The target is the killer suppression protein HigA from Alteromonas mediterranea, and the binder is a nanobody of 114 residues.

Target sequence: MNIQFISSELRELCNSKVNLENRFDTKTASILGRRLTQLAAAESLNEFSPEGSAPMKCSCDRNYSNLFKVPVGRDLNLTFTCDLTLASNDPNDWEKITSIKIEKIGSAKA

Starting nanobody sequence: QVQLQESGGGLVQAGGSLRLSCAASGSIDGLFAMGWYRQAPGKQREFVAISAFGNTKYAGSVKGRFTISRDNAKNTVYLQMNSLEPEDTAVYYCNVYEYALQYWGQGTQVTVSA

Predicted complex (target, then binder):
Amino acid sequence: MNIQFISSELRELCNSKVNLENRFDTKTASILGRRLTQLAAAESLNEFSPEGSAPMKCSCDRNYSNLFKVPVGRDLNLTFTCDLTLASNDPNDWEKITSIKIEKIGSAKA
Amino acid sequence: QVQLQESGGGLVQAGGSLRLSCAASGSIDGLFAMGWYRQAPGKQREFVAISAFGNTKYAGSVKGRFTISRDNAKNTVYLQMNSLEPEDTAVYYCNVYEYALQYWGQGTQVTVSA
């Protein structure tokens, strides 16, 4: 998929092993790198649906159907959006989602 | 920085075979996926195959005819192309994903004559 970032600062953080290790730790940086590569290498978001073929699973926000997250270890989520015109909480529609924007790396306990 | 060098392109008759190679060099100790895209004249670049995290995927048009493989010790990806058709004529690009970054090779020409 096409991967955009909400800011240049987030793009630089997410694409630097050193910066990720300094910000989080070696284990979290490795998991985050794997999540980013899995998203970038996929054809569409459908691969990460609950019934999708990938072991990593994506969840859609209850209130915002263009807002998604994947776990980064136990304590963090990688949060991202798709175009509003493609928004759907039905995973069967996620094959249309081929471009996403990374919004944040944040606490999973919210 | 990752640098990619493709090789193995050329001219082949329909029904023939070619094997493409792509060697990656530079700082590549991170997680990545390696794959192949192609672009025919006047068309958009299209996905061919990818190898990532022990899994492989193929475009429907090449499934059963093309095989992707990797040598992780050499940081090299291969594309074995069998039963080539004139429609497979394109510039073939190697690509590597490191995190969300993509790195592209210069391309190698594959021409399949009738």

The site on HigA is mostly helical, taking in C14, N15, K17, L20, S30, G33, R34, L36, T37, Q38, A40, A41 and E47, along with strand residues I3 and F5 and loop residue E43. Numbering runs sequentially along each chain and follows no antibody scheme. All structures and outcomes here come from computation, not from experiment. Each mutant is made from and compared with the baseline, meaning the best design so far.

Would swapping the starting design for the mutant with Y to T at position 99 improve the binder? No, it is predicted to be a large setback. This CDR3 tyrosine lies against target N15, K17, L20 and G33, while its backbone hydrogen bonds to T37. With threonine, no reliable binding arrangement emerges. The short, branched side chain may be unable to fill the space the ring occupies.

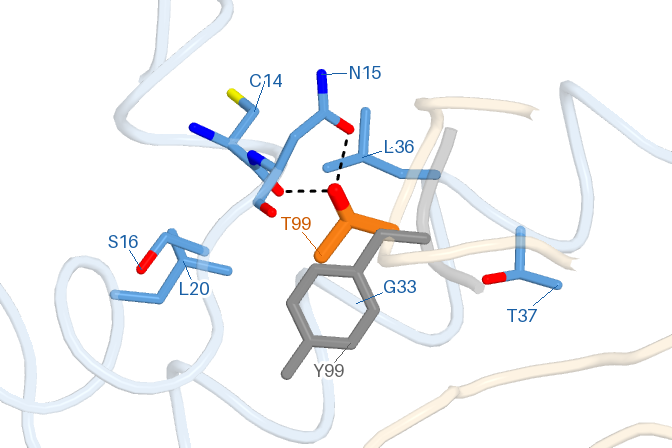
Y to T at position 99 near target N15, L20, G33 and T37, with the old side chain gray, the new one orange and target residues blue. The close-ups each come from a single predicted structure, whose polar contacts are dashed; some don't hold up in repeat predictions, and the text doesn't count them.

Could Y to N at position 99 boost affinity for the target? No, predicted binding stays about level. Asparagine gives up target K17 and L20 but keeps N15, G33 and backbone bonding to T37. It also reaches L36 and hydrogen bonds to the backbone of C14. Elsewhere, binder Y97 gains contact with target T37, while binder L31 loses G33 and R34. The gains plausibly offset the losses, and the baseline keeps tyrosine.

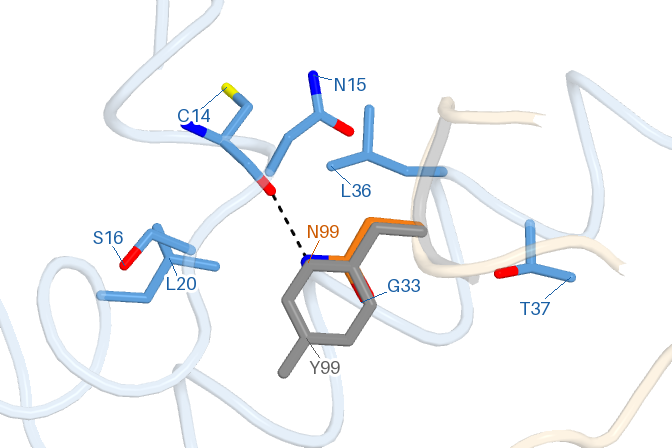
Y to N at position 99, with target C14, N15, G33, L36 and T37.

If L to T at position 101 were adopted, would it be worth keeping? Not especially, since modelled binding barely changes. Leucine in CDR3 rests against target N15, whereas threonine hydrogen bonds to it, and binder L31 loses touch with target G33 and R34. A polar bond to the asparagine seems a fair trade for nonpolar contact. Leucine stays.

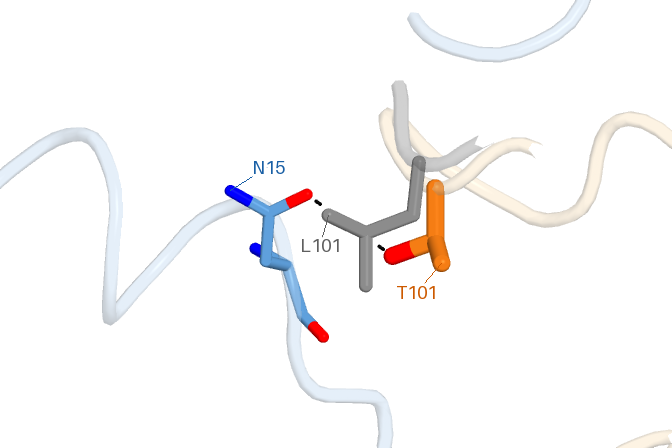
L to T at position 101, beside target N15.

Is the mutant with E to L at position 98 better, worse or the same as the baseline? Better, by prediction. Glutamate at this CDR3 position only grazes target N15, and leucine only grazes N15 and T37. Binder L31, meanwhile, gains a backbone hydrogen bond to target T37 and loses contact with G33. Removing a charge at the edge of the interface may help the loops settle, though the direct contacts explain little. L98 joins the baseline.

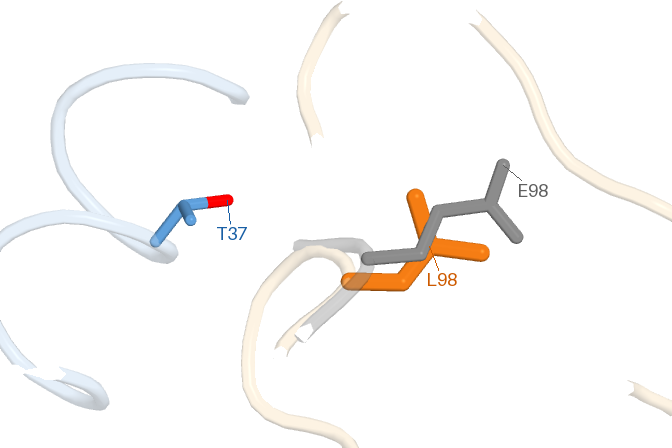
E to L at position 98, beside target T37.

Would taking K to N at position 57 improve on the baseline? No, the computed result is a severe setback. This CDR2 lysine forms a salt bridge with target E47, and the mutant cannot be placed on HigA with confidence. Asparagine is shorter and uncharged, so the loss of that charge pairing is the likely cause.

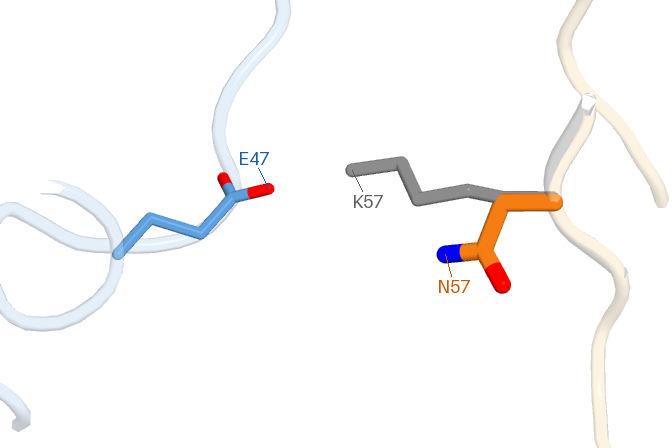
K to N at position 57, laid onto the earlier design's pose beside target E47.

Could L to S at position 101 strengthen binding? No, it is expected to weaken it greatly. Leucine leans on target N15, but the serine mutant yields no dependable complex. Serine has a hydroxyl like the threonine tolerated on the earlier baseline, yet lacks its methyl group, which suggests that some bulk matters here.

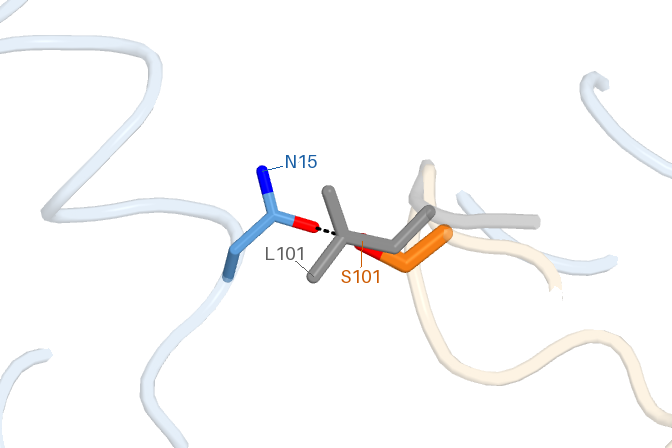
L to S at position 101, beside target N15.

Would L to G at position 101 be worth adopting? No, predicted binding declines sharply. Glycine removes the side chain that meets target N15, and the nanobody's placement becomes uncertain. Lost contact and a floppier CDR3 could both contribute.

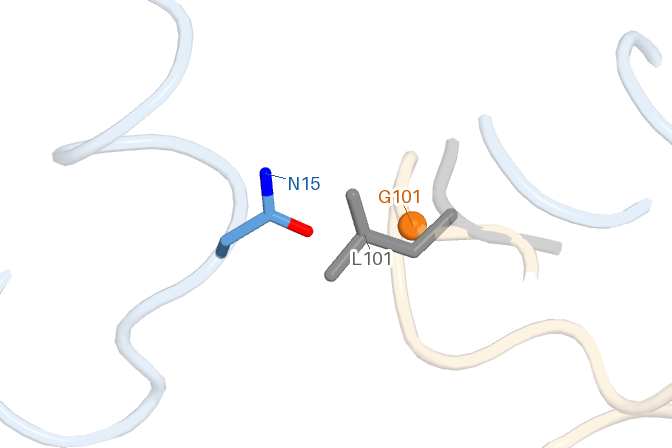
L to G at position 101, beside target N15.

Does Y to Q at position 97 leave the binder better, worse or the same? Far worse, as modelled. This CDR3 tyrosine covers target A40 and A41, whose small methyl side chains offer a nonpolar patch well suited to a ring. The glutamine mutant has no trustworthy bound structure, perhaps because a flexible, polar amide covers that patch poorly.

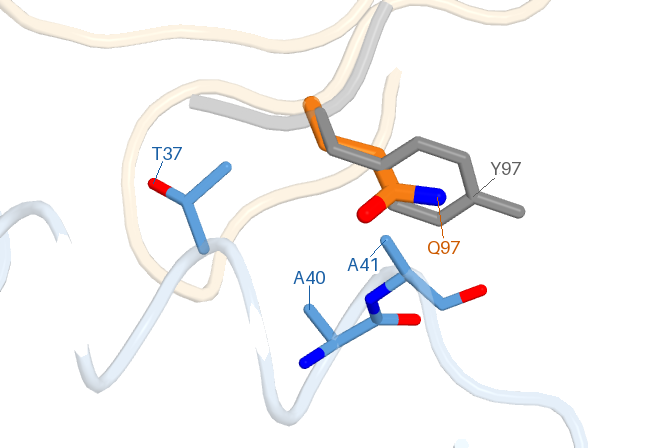
Y to Q at position 97, with target T37, A40 and A41.

Would trading the baseline for the mutant with L to H at position 101 be an improvement? No, it is a major predicted setback. Where leucine fits against target N15, histidine gives no convincing docking. Bulk alone therefore seems insufficient, and a rigid, polar ring may have an unsuitable shape for this spot.

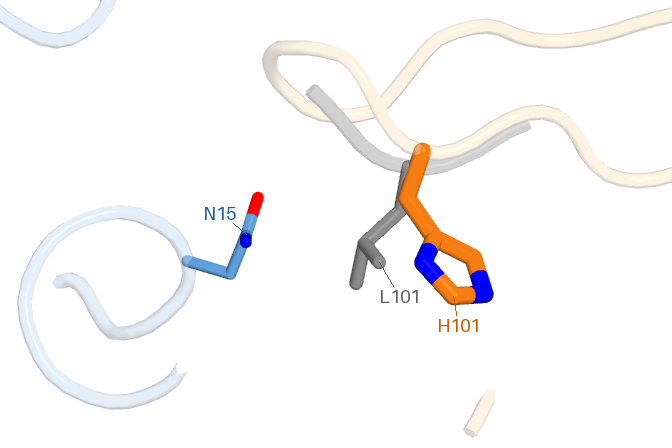
L to H at position 101, laid onto the earlier design's pose beside target N15.

Could L to M at position 31 raise affinity for HigA? Yes, it is predicted to boost binding. In the baseline, this CDR1 leucine contributes a backbone hydrogen bond to target T37. Methionine keeps that bond and also settles against S30 and R34. Its longer, unbranched chain probably follows the helix surface more easily. M31 is carried forward alongside L98.

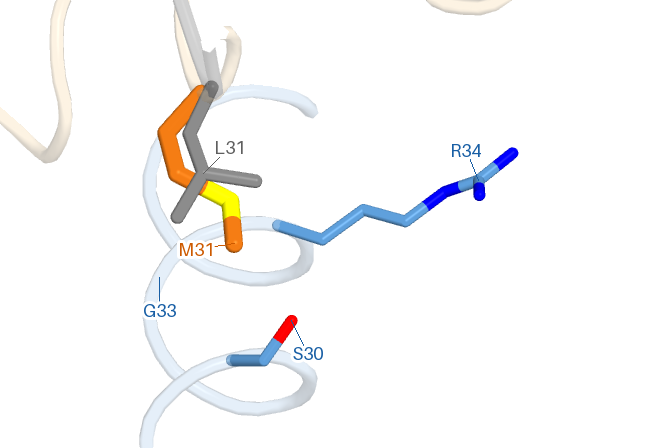
L to M at position 31, with target S30, G33 and R34.

If F to M at position 53 were adopted, would it earn its place? No, computed binding falls steeply. This CDR2 phenylalanine sits against target R34, T37 and Q38, and methionine meets the same residues, so the contacts do not explain the drop. A flat, rigid ring may cover the long arginine and glutamine side chains more snugly.

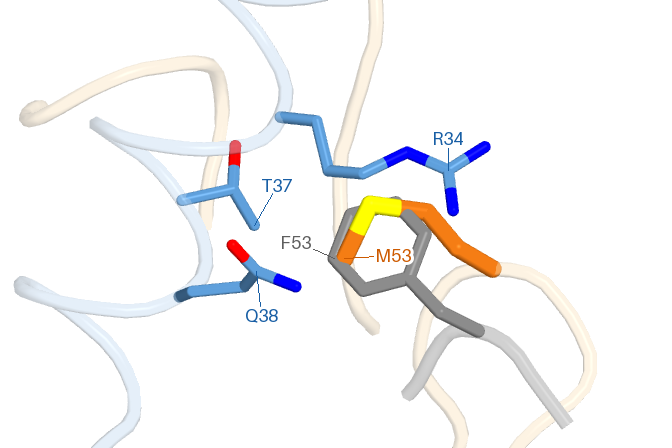
F to M at position 53, with target R34, T37 and Q38.

Is Y to F at position 97 better, worse or the same for binding? About the same, in the prediction. Phenylalanine covers target A40 and A41 just as tyrosine does. Taken with the glutamine result, this suggests that the ring does the work and the hydroxyl is dispensable. The baseline retains tyrosine.

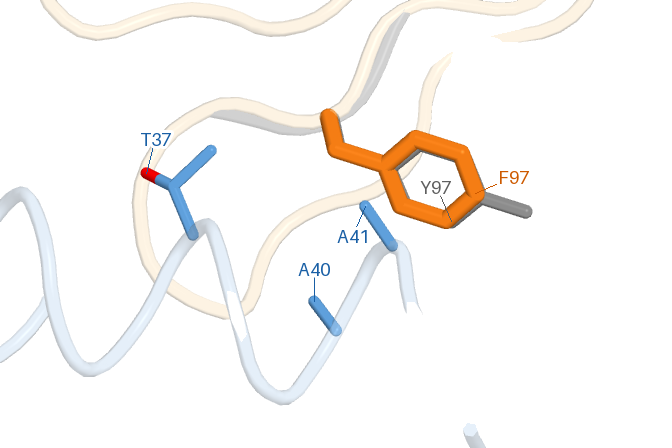
Y to F at position 97, with target T37, A40 and A41.

Would switching to the mutant with F to I at position 32 improve the binder? Yes, the predicted improvement is large. Both side chains at this CDR1 position merely brush target T37, but with isoleucine the neighboring binder M31 gains contact with target G33. The benefit may be indirect, with a smaller side chain letting the loop sit closer to the helix, though the contacts hardly account for its size. I32 enters the baseline with M31 and L98.

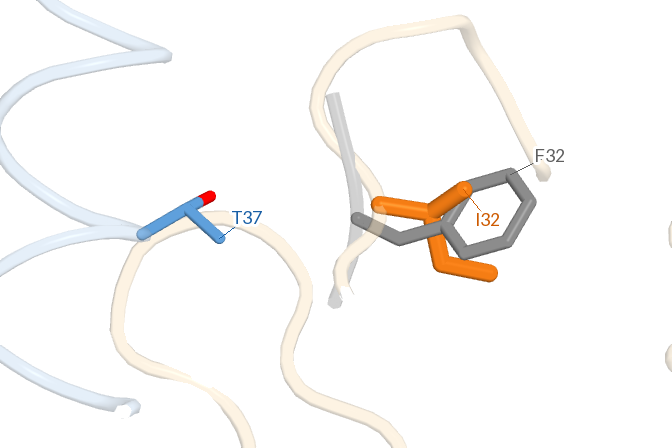
F to I at position 32, beside target T37.

Could M to W at position 31 tighten the hold on the target? No, modelled binding is much reduced. Methionine touches target G33 and R34. Tryptophan keeps R34 and the backbone bond to T37 but loses G33, and the binder's framework residue F47 parts from target E43. The bulky indole may nudge the nanobody out of its close fit.

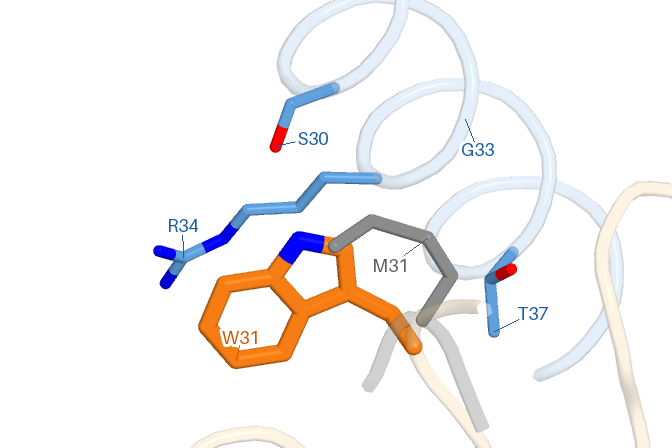
M to W at position 31, with target S30, G33, R34 and T37.

Would M to A at position 31 be a replacement worth keeping? Not especially, as expected binding hardly moves. Alanine retains target G33 and the backbone bond to T37 but no longer reaches R34. Binder F47 also loses target E43, and binder Y99 loses target L20. A long side chain thus appears optional in this baseline, and the lost E43 contact alone is unlikely to explain the tryptophan result. Methionine stays.

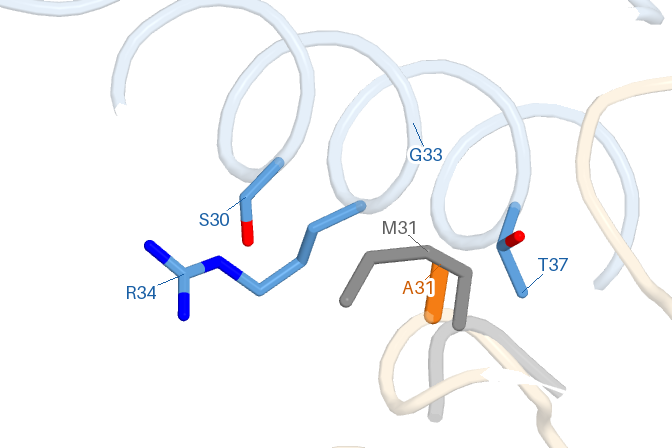
M to A at position 31, with target S30, G33, R34 and T37.

How does I to L at position 50 compare with the baseline: better, worse or the same? Much the same, as computed. Either residue at this CDR2 position makes only glancing contact with target A41. The two are alike in size and nonpolar character, so moving the branch point probably matters little. Isoleucine remains.

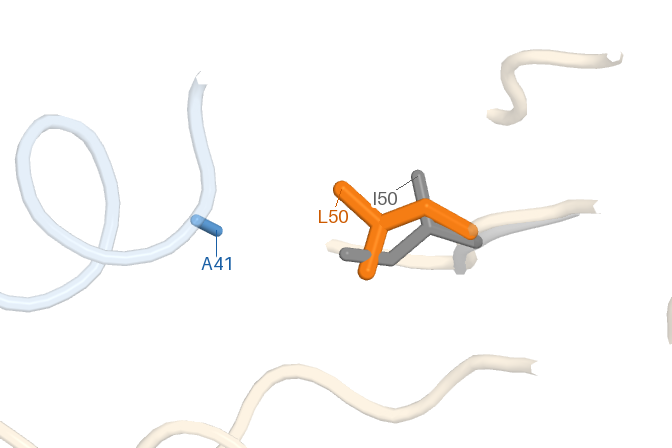
I to L at position 50, beside target A41.

Would exchanging the baseline for the mutant with Y to L at position 99 help? No, a large setback is predicted. Tyrosine here spans target N15, K17, L20, G33 and L36. Leucine keeps N15, G33 and the backbone bond to T37 and picks up S16, but loses K17, L20 and L36. It seems to offer neither the reach of tyrosine nor the compensating hydrogen bond that asparagine makes to target C14.

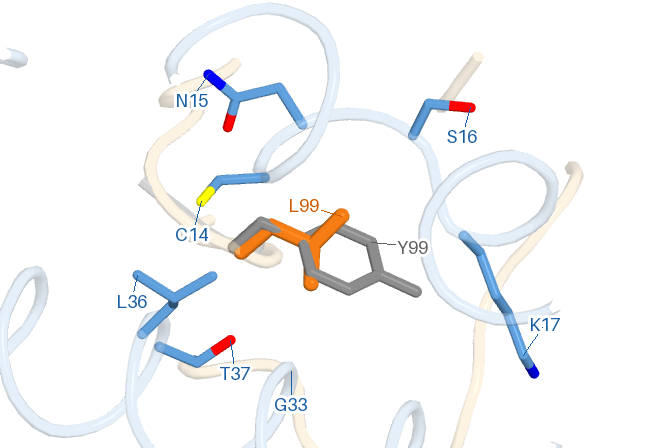
Y to L at position 99, with target N15, S16, K17, G33, L36 and T37.

The best design overall carries three replacements: L to M at position 31, F to I at position 32 and E to L at position 98. It is predicted to bind far better than the starting nanobody, and its interface is modelled with confidence.

Final sequence: QVQLQESGGGLVQAGGSLRLSCAASGSIDGMIAMGWYRQAPGKQREFVAISAFGNTKYAGSVKGRFTISRDNAKNTVYLQMNSLEPEDTAVYYCNVYLYALQYWGQGTQVTVSA

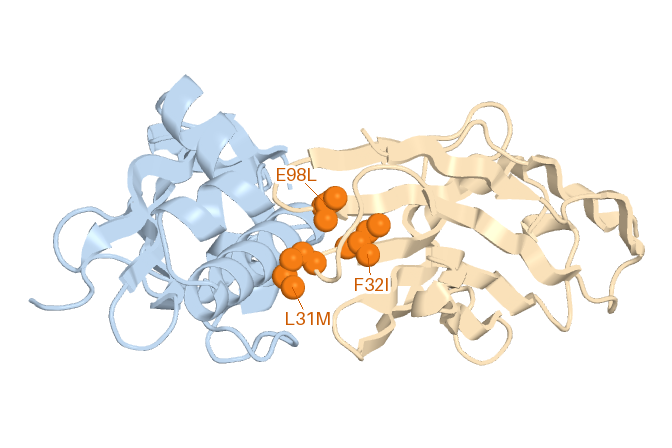
The whole final complex, with the target pale blue, the binder pale orange and the side chains that differ from the start as orange spheres.

What, then, does HigA want from a binder? The predictions favor aromatic rings against its helices: binder F53 on target R34, T37 and Q38, tyrosine or phenylalanine at binder position 97 over target A40 and A41, and binder Y99 across target N15, K17, L20, G33 and L36. Asparagine can stand in at position 99, at least in the starting design. They also favor a long, positive side chain at binder position 57, where lysine pairs with target E43 and E47 in the final model, and a medium, branched one at position 101 against target N15.

In CDR1, the predictions favor methionine or alanine at position 31, with the backbone bonded to target T37. They prefer isoleucine at binder position 32 and leucine at 98, showing that residues with little direct contact can still matter. Binder A100 meets target I3, F5 and N15, and binder D29 and F47 meet target K17 and E43 respectively, but no mutant tests these positions.

The binder replacements to avoid, by these predictions, are tryptophan at 31, methionine at 53, asparagine at 57, glutamine at 97, threonine or leucine at 99, and serine, glycine or histidine at 101.